Notebook: an antibody Fv against the RsbT antagonist protein RsbS

The target is RsbS, the RsbT antagonist protein, from Thermomonosporaceae; the sequence may be one domain of it. The binder is an antibody Fv, a paired heavy-chain and light-chain variable domain. All structures and binding outcomes here come from a structure prediction model, not from experiment. Residues are numbered sequentially along each chain.

Target sequence: MDRVPVLELDGVLLASIQTELTDATVVALQEDLLDRAAATGADGVVIDVSAVEVIDSYLARVLTEITLAVRMLAARTVVAGMRPAVAVTLVEMGLDLPGVETARSPAHALEMLARR

Starting design: VH: EVQLQQPGPVLVKPGPSVKISCKASGFPRNLYVSHWVKQSHGKSLEWIGLVLTVVNKKYYNQQFKGKATLTVDTSSSTAYMDLNSLTSEDSAVYYCTRWELGSRGNWVWGTGTTVTVSS VL: QIVLTQSPALMAASPGEKVTITCSVSSSVYIRNLHWYQQKSETSPKPWIYGGNNLTSGVPVRFSGSGSGTSYSLTISSMEAEDAATYYCQQRKPFPYTFGGGTKLEIK

Structure prediction before any mutation:
């Protein structure tokens, strides 16, 4: 089973969501991100969704759970590269990621988190 | 405002276990972090662990793994801590705390439960 | 784990005096992960300053927090009798969350 790499740079965790992820891979990513955020003292999580053109309800729910759990661990979540169609779909599903910041790119997200 | 109610003082013997409840009132929300904190007499505070309700994940201070078990019942807004294999070192005041998603700032602290383990 | 060392452990101040309590952190942390509590006898700790410099609702403006990296402080610009209490600092990143040993502040 392929795992999404979780990178750590200067107190920030970064993961890129690719197309063709299985449900098992998405669950593993959630576990890995939360365990790393909890254990390492990371202050921010960047989730790069620039490769996501269409979001299904499962990925939307897992992203929502990640952002809520990360905030409960007193960290910021920045979703990077969200396409407008994906953002609209999340709002229509009632999954408007409360307390989550958005950025146009992962580089922009890292700049936002550096302003602590 | 949310308040956290804990039982009053408990006197127990070494060896068995004790389970301490922490019930929220005042319109508590469903998404929160539940923490527990130990304060030994005349000493500082020690964080025991937490429960994330959104994914039902638990993280413990290594010093309390095997000693404390944390659970939540979200339908009743009640958190529990079970302390096992009681010794005199477990005598302390135990606080539950919570932080609710969507609220500003700070942990809400419970009233505290004094546990006294005496032979 | 991160060790927080508070200084002084015990102090007294007269009404109107400026009070400074320090919290030294064994490894650098960000100010937003550093918090302060006030605890009076026989009561639970009260959140007092969060994110190093934000006053909890109801905390008098004579209180302030500052610091960065490994050094943080809580300051009372003008001591009042009601400020006599024990003050704790806390860091909330990384695990385990840790507290300072406390500073007991008494009124003269």
């Amino acid at each position: 089973m392929d795992r999404v790499p979780v990178l750590e740079l200067d107190g920030v965790l970064l993961a890129s969501i690719q197309t063709e992820l299985t449900d098992a891979t998405v669950v593993a990513l959630q576990e890995d991100l939360l365990d790393r955020a909890a254990a390492t003292g990371a202050d921010g999580v960047v989730i790069d969704v620039s490769a996501v053109e269409v979001i299904d309800s499962y990925l939307a729910r897992v992203l929502t759970e990640i952002t809520l759990a990360v905030r409960m661990l007193a960290a910021r979540t920045v979703v990077a590269g969200m396409r407008p169609a994906v953002a609209v779909t999340l709002v229509e599903m009632g999954l408007d990621l409360p307390g989550v910041e958005t950025a146009r790119s992962p580089a922009h997200a890292l700049e936002m988190l550096a302003r602590r | 405002e949310v308040q956290l109610q804990q039982p009053g003082p408990v006197l127990v013997k070494p060896g068995p276990s004790v389970k301490i409840s922490c019930k929220a009132s005042g319109f508590p929300r469903n998404l929160y972090v539940s923490h527990w904190v130990k304060q030994s007499h005349g000493k500082s505070l020690e964080w025991i662990g937490l429960v994330l309700t959104v994914v039902n994940k638990k993280y413990y201070n290594q010093q309390f793994k095997g000693k404390a078990t944390l659970t939540v019942d979200t339908s009743s807004s009640t958190a529990y801590m079970d302390l096992n294999s009681l010794t005199s070192e477990d005598s302390a005041v135990y606080y539950c705390t919570r932080w609710e998603l969507g609220s500003r700032g700070n942990w809400v602290w419970g009233t505290g439960t004094t546990v006294t383990v005496s032979s | 784990q991160i060790v927080l060392t508070q200084s002084p452990a015990l102090m007294a101040a007269s009404p109107g005096e400026k009070v400074t309590i320090t919290c030294s952190v064994s490894s650098s942390v960000y100010i937003r992960n550093l918090h302060w509590y006030q605890q009076k006898s026989e009561t639970s700790p009260k959140p007092w300053i969060y994110g190093g410099n934000n006053l909890t609702s109801g905390v008098p403006v004579r209180f302030s927090g500052s610091g960065s990296g490994t050094s943080y402080s809580l300051t009372i610009s003008s001591m009042e009798a009601e400020d006599a209490a024990t003050y704790y600092c806390q860091q909330r990143k990384p695990f385990p969350y840790t507290f300072g040993g406390g500073t007991k502040l008494e009124i003269k």

In its modelled pose, the starting design sits across two target helices and the loops that follow them. Heavy-chain V33, L52, V54, W99 and L101 form a greasy patch over target L68, R71, M72 and L73, while V55 lies against target E65. Beside them, heavy-chain K57 forms salt bridges with target E31 and D35, and Y59 hydrogen-bonds to D35. The light chain covers the loop at target T40 to D43. There Y30 rests on target D43, R32 pairs with the same aspartate but lies close to the like-charged R116, K93 hydrogen-bonds to the backbone of A42, L73 and A74, and F95 sits against A38 and L73.

1. The first candidate carries light-chain Y30K, in CDR-L1. It is computed to be very favorable and becomes the template. Y30 only rests against target D43, whereas K30 forms a salt bridge with it, and nearby light-chain K93 now pairs with D43 too. The likely reason is charge: a lysine suits an acidic residue better than a neutral tyrosine does.

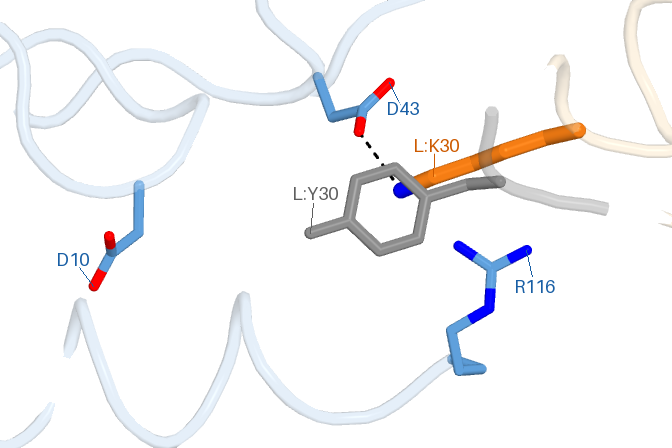
Light-chain Y30K near target D10, D43 and R116, with the old side chain gray, the new one orange and the target's residues blue. Dashes in these pictures mark polar contacts in a single prediction; the text follows the consensus of the predictions, so the two can differ.

2. The next candidate joins light-chain R32Y/N33L, both in CDR-L1. The pair is predicted to be highly damaging, so the template stays. R32 has a salt bridge with target D43; Y32 keeps only a faint contact there. N33 has no steady target contact, and L33 gains just a light touch on target A74. Losing the positive charge facing D43 probably hurts, though the two mutations are not separated.

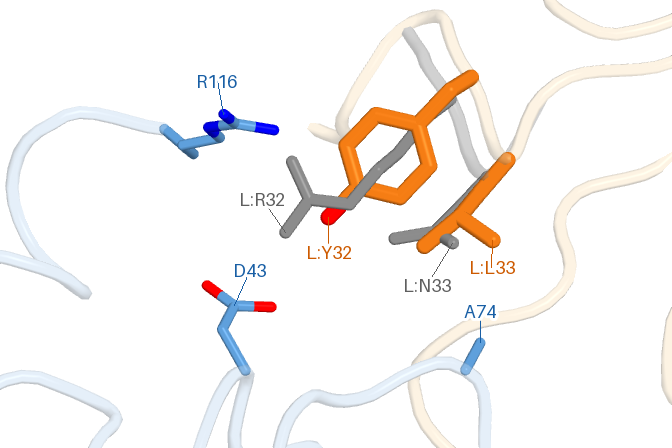
Light-chain R32Y/N33L near target D43, A74 and R116.

3. This candidate combines heavy-chain K57Y, in CDR-H2, with L101D, in CDR-H3. Binding is predicted to be far worse, and the template is kept. In the template, K57 bridges target E31 and D35, and L101 lies against R71 and M72. The model places neither new side chain with confidence. Tyrosine cannot replace lysine's charge, and aspartate is a poor match for a greasy contact, but the pair alone cannot show which matters more.

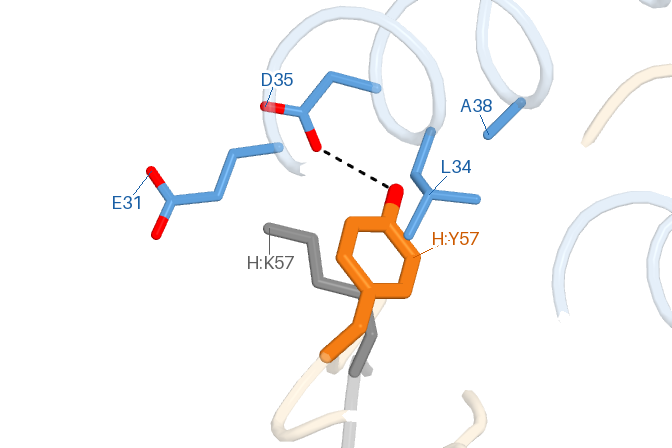
Heavy-chain K57Y near target E31, L34, D35 and A38.

4. Light-chain K93N, in CDR-L3, is tested alone. It is predicted to weaken binding greatly, and the template is unchanged. K93 touches target G41 and A74, hydrogen-bonds to the backbone of A42, L73 and A74, and pairs with D43. N93 has no reliable modelled position. Asparagine is shorter and uncharged, so it probably cannot do all of these jobs.

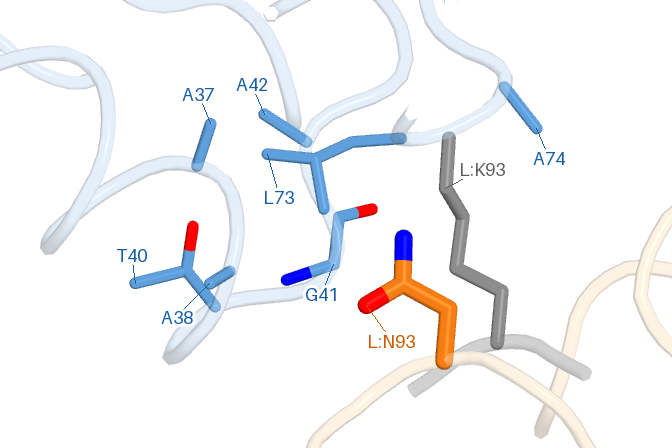
Light-chain K93N near target A37, A38, T40, G41, A42, L73 and A74.

5. Heavy-chain L31I, in CDR-H1, changes only the shape of a greasy side chain. The modelled interface deteriorates sharply, and the template remains. L31 reaches both target L68 and M72, while I31 keeps only M72. Since size and polarity hardly change, the branched shape of isoleucine may simply fit less well here.

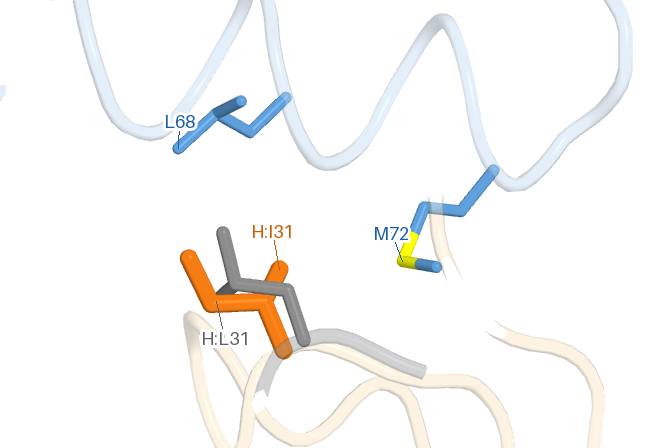
Heavy-chain L31I near target L68 and M72.

6. Heavy-chain K57Y now appears by itself. It is computed to be strongly unfavorable, and the template holds. The salt bridges from K57 to target E31 and D35 are again replaced by a tyrosine without a confident position. This isolates the mutation: it is enough on its own for a large predicted loss, most likely because two acidic residues are left without their positive partner.

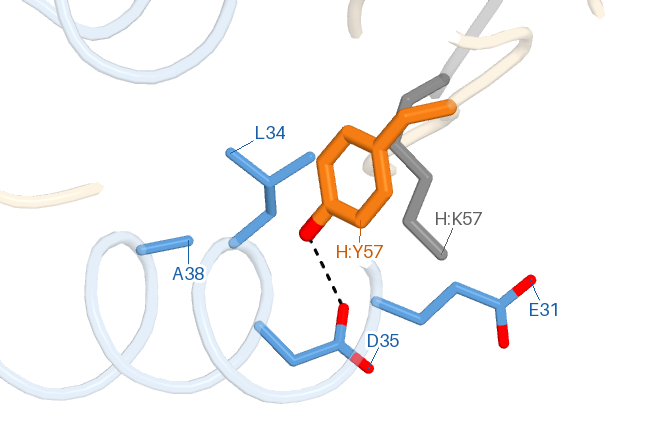
Heavy-chain K57Y, as a single mutation, near target E31, L34, D35 and A38.

7. This candidate pairs heavy-chain Y32R, in CDR-H1, with light-chain F95N, in CDR-L3. It is predicted to bind much worse and is not carried forward. Y32 only grazes target M72; R32 lies against M72 but comes close to the like-charged R71. F95 covers A38 and L73, while N95 has only slight contact with A38 and A39. Several heavy-chain contacts also shift, with V54 and L31 both leaving M72. Repulsion at R71, the loss of a greasy side chain at position 95, or both could contribute.

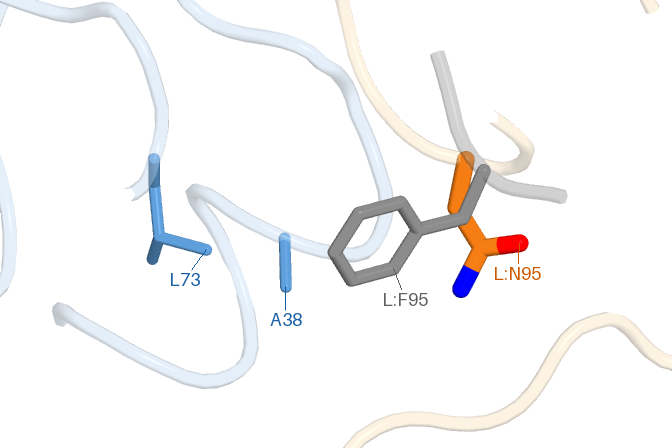
Light-chain F95N near target A38 and L73.

8. Heavy-chain Y32F is combined with light-chain K93R. The pair is predicted to be severely damaging, and the template stays in place. F32 grazes target M72 just as Y32 does. R93 hydrogen-bonds to the backbone of A37, A42 and L73 and still touches G41, but the salt bridge to D43 is gone. That loss may matter, because positive charge alone does not preserve the pairing; the effect of Y32F remains unseparated.

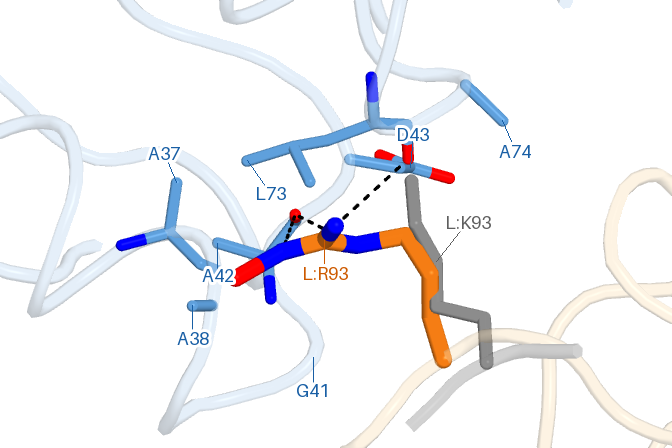
Light-chain K93R near target A37, A38, G41, A42, D43, L73 and A74.

9. Heavy-chain V55Q, in CDR-H2, puts a polar side chain in place of a small greasy one. Binding is predicted to be far worse, so the template is retained. V55 lies against target E65, whereas Q55 turns up against Q30. Neighboring V54 loses L68, A69 and M72, although L50, L52 and Y59 gain contacts with L73 or L34. The longer, polar glutamine probably disturbs how this loop settles.

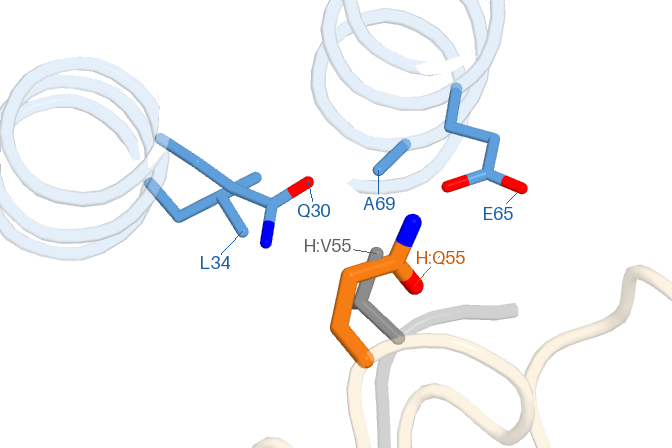
Heavy-chain V55Q near target Q30, L34, E65 and A69.

10. Heavy-chain L52M, also in CDR-H2, exchanges one greasy side chain for another. It is predicted to bind worse, and the template does not change. M52 keeps target M72 and L73 and adds A69, but elsewhere L31 loses M72 and K57 loses its packing against E31. The contacts at position 52 itself do not explain the drop.

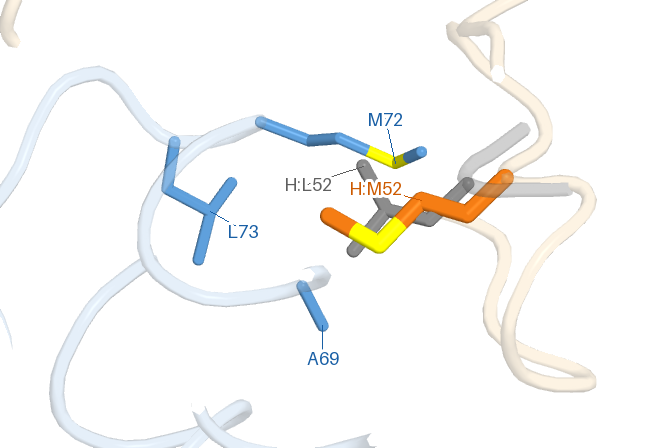
Heavy-chain L52M near target A69, M72 and L73.

11. Heavy-chain Y32G is joined to light-chain R32K. The modelled interface deteriorates, and the template is kept. Light-chain K32 preserves the salt bridge with target D43, and heavy-chain G32 still makes only a passing contact with M72. Heavy-chain L31, however, loses M72. Removing the side chain beside L31 may loosen this loop, but the pair leaves the cause open.

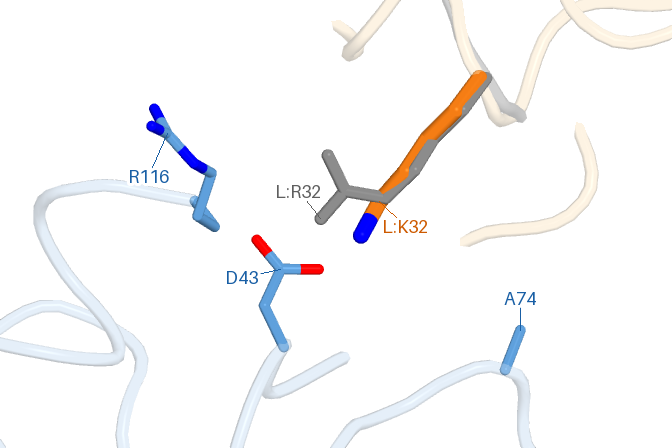
Light-chain R32K near target D43, A74 and R116.

12. Light-chain I31S, in CDR-L1, comes together with F95V, in CDR-L3. The pair is computed to be favorable and becomes the new template. Position 31 has no steady target contact before or after. F95 sits against target A38 and L73; V95 keeps A38 and forms a backbone-to-backbone hydrogen bond with it. P94 gains A39 and T40, and K93 gains the backbone of A37 while losing its salt bridge with D43. The smaller valine may let the loop sit closer, though I31S cannot be ruled out as a contributor.

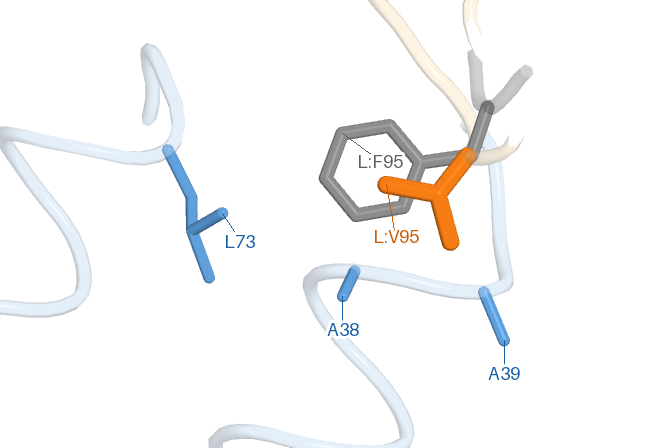
Light-chain F95V near target A38, A39 and L73.

13. Against this template, the candidate combines heavy-chain V33A, in CDR-H1, with light-chain K93N. It is predicted to weaken binding, and the template remains. A33 has only slight contact with target M72, where V33 sits firmly. K93 hydrogen-bonds to the backbone of A37, A42 and L73; N93 does so only to G41 and A42. Both replacements are smaller and probably reach less of the target, but their effects are not separated.

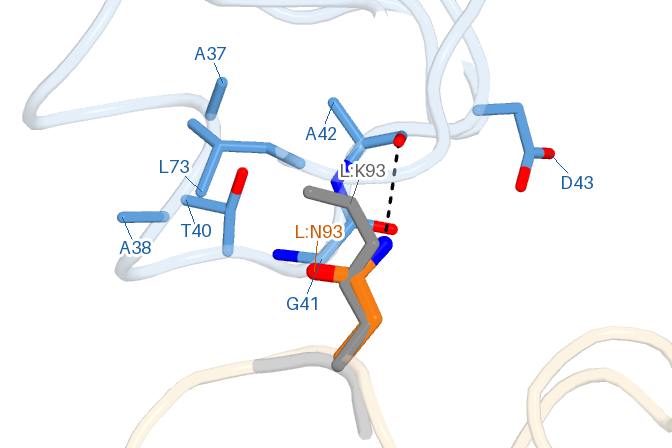
Light-chain K93N near target A37, A38, T40, G41, A42, D43 and L73.

14. Heavy-chain L101M, in CDR-H3, is predicted to be tolerated, with essentially no change in binding. It is not carried forward. M101 keeps target L68 and R71 and adds M72, while V54 loses M72. Both side chains are greasy and similar in size, which probably explains the even result.

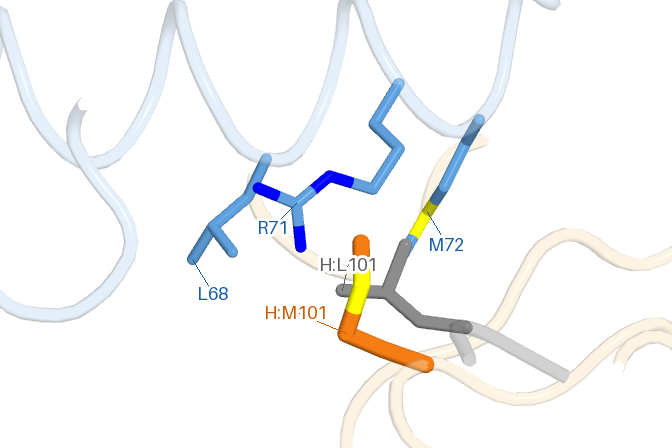
Heavy-chain L101M near target L68, R71 and M72.

15. Heavy-chain L52D/V54I places two mutations in CDR-H2. The pair is predicted to be badly damaging, so the template stands. L52 lies against target M72 and L73, and V54 against L68, A69 and M72; neither replacement has a confident position. A charged aspartate is poorly suited to this greasy patch and is a likely contributor, but the share due to V54I is unknown.

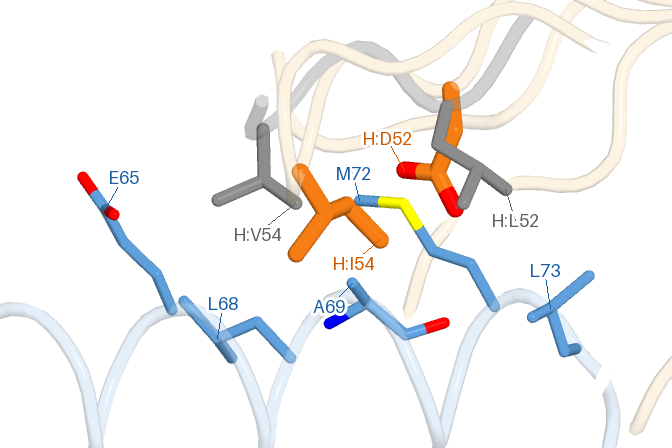
Heavy-chain L52D/V54I laid onto the earlier design's pose, near target E65, L68, A69, M72 and L73.

The best design is therefore the template set by candidate 12, which carries light-chain Y30K, I31S and F95V. It is predicted to bind far better than the starting design.

Final design: VH: EVQLQQPGPVLVKPGPSVKISCKASGFPRNLYVSHWVKQSHGKSLEWIGLVLTVVNKKYYNQQFKGKATLTVDTSSSTAYMDLNSLTSEDSAVYYCTRWELGSRGNWVWGTGTTVTVSS VL: QIVLTQSPALMAASPGEKVTITCSVSSSVKSRNLHWYQQKSETSPKPWIYGGNNLTSGVPVRFSGSGSGTSYSLTISSMEAEDAATYYCQQRKPVPYTFGGGTKLEIK

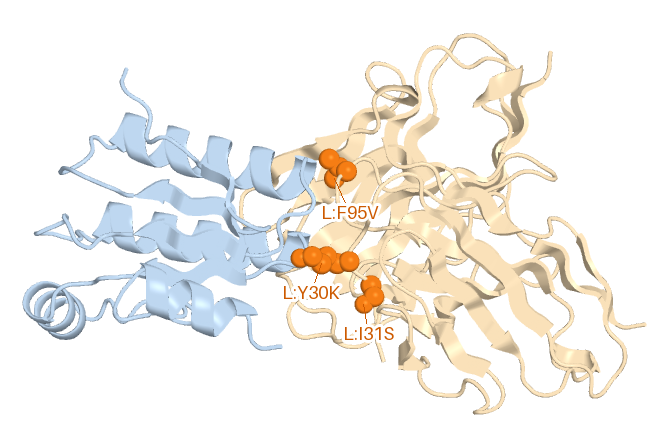
The whole final complex, with the target pale blue, the binder pale orange and the side chains that differ from the start as orange spheres.

What this target wants from a binder, as far as the predictions show, is a greasy heavy-chain center flanked by positive charge. Around target L68, M72 and L73, they favor leucine at heavy-chain 31 and 52; even isoleucine at 31 or methionine at 52 costs predicted binding. Position 101 accepts leucine or methionine. Valine at 33 and 54 makes good contacts, but its replacements were tried only alongside other mutations. At 55, valine is preferred to glutamine.

Heavy-chain K57 should stay positive to face target E31 and D35; tyrosine fails there even alone. On the light chain, the predictions favor lysine at 30 opposite target D43. Arginine at 32 also pairs with D43, and its replacements did worse only in combinations, one of which kept the salt bridge. Lysine at 93 serves the backbone around the target loop, and asparagine there is costly on its own; the arginine result is less certain because it came with another mutation. At 95, valine looks promising beside A38, with the doubt that it arrived with I31S.

The changes to avoid are those that take positive charge away from the target's acidic residues, and polar or charged side chains in the greasy center.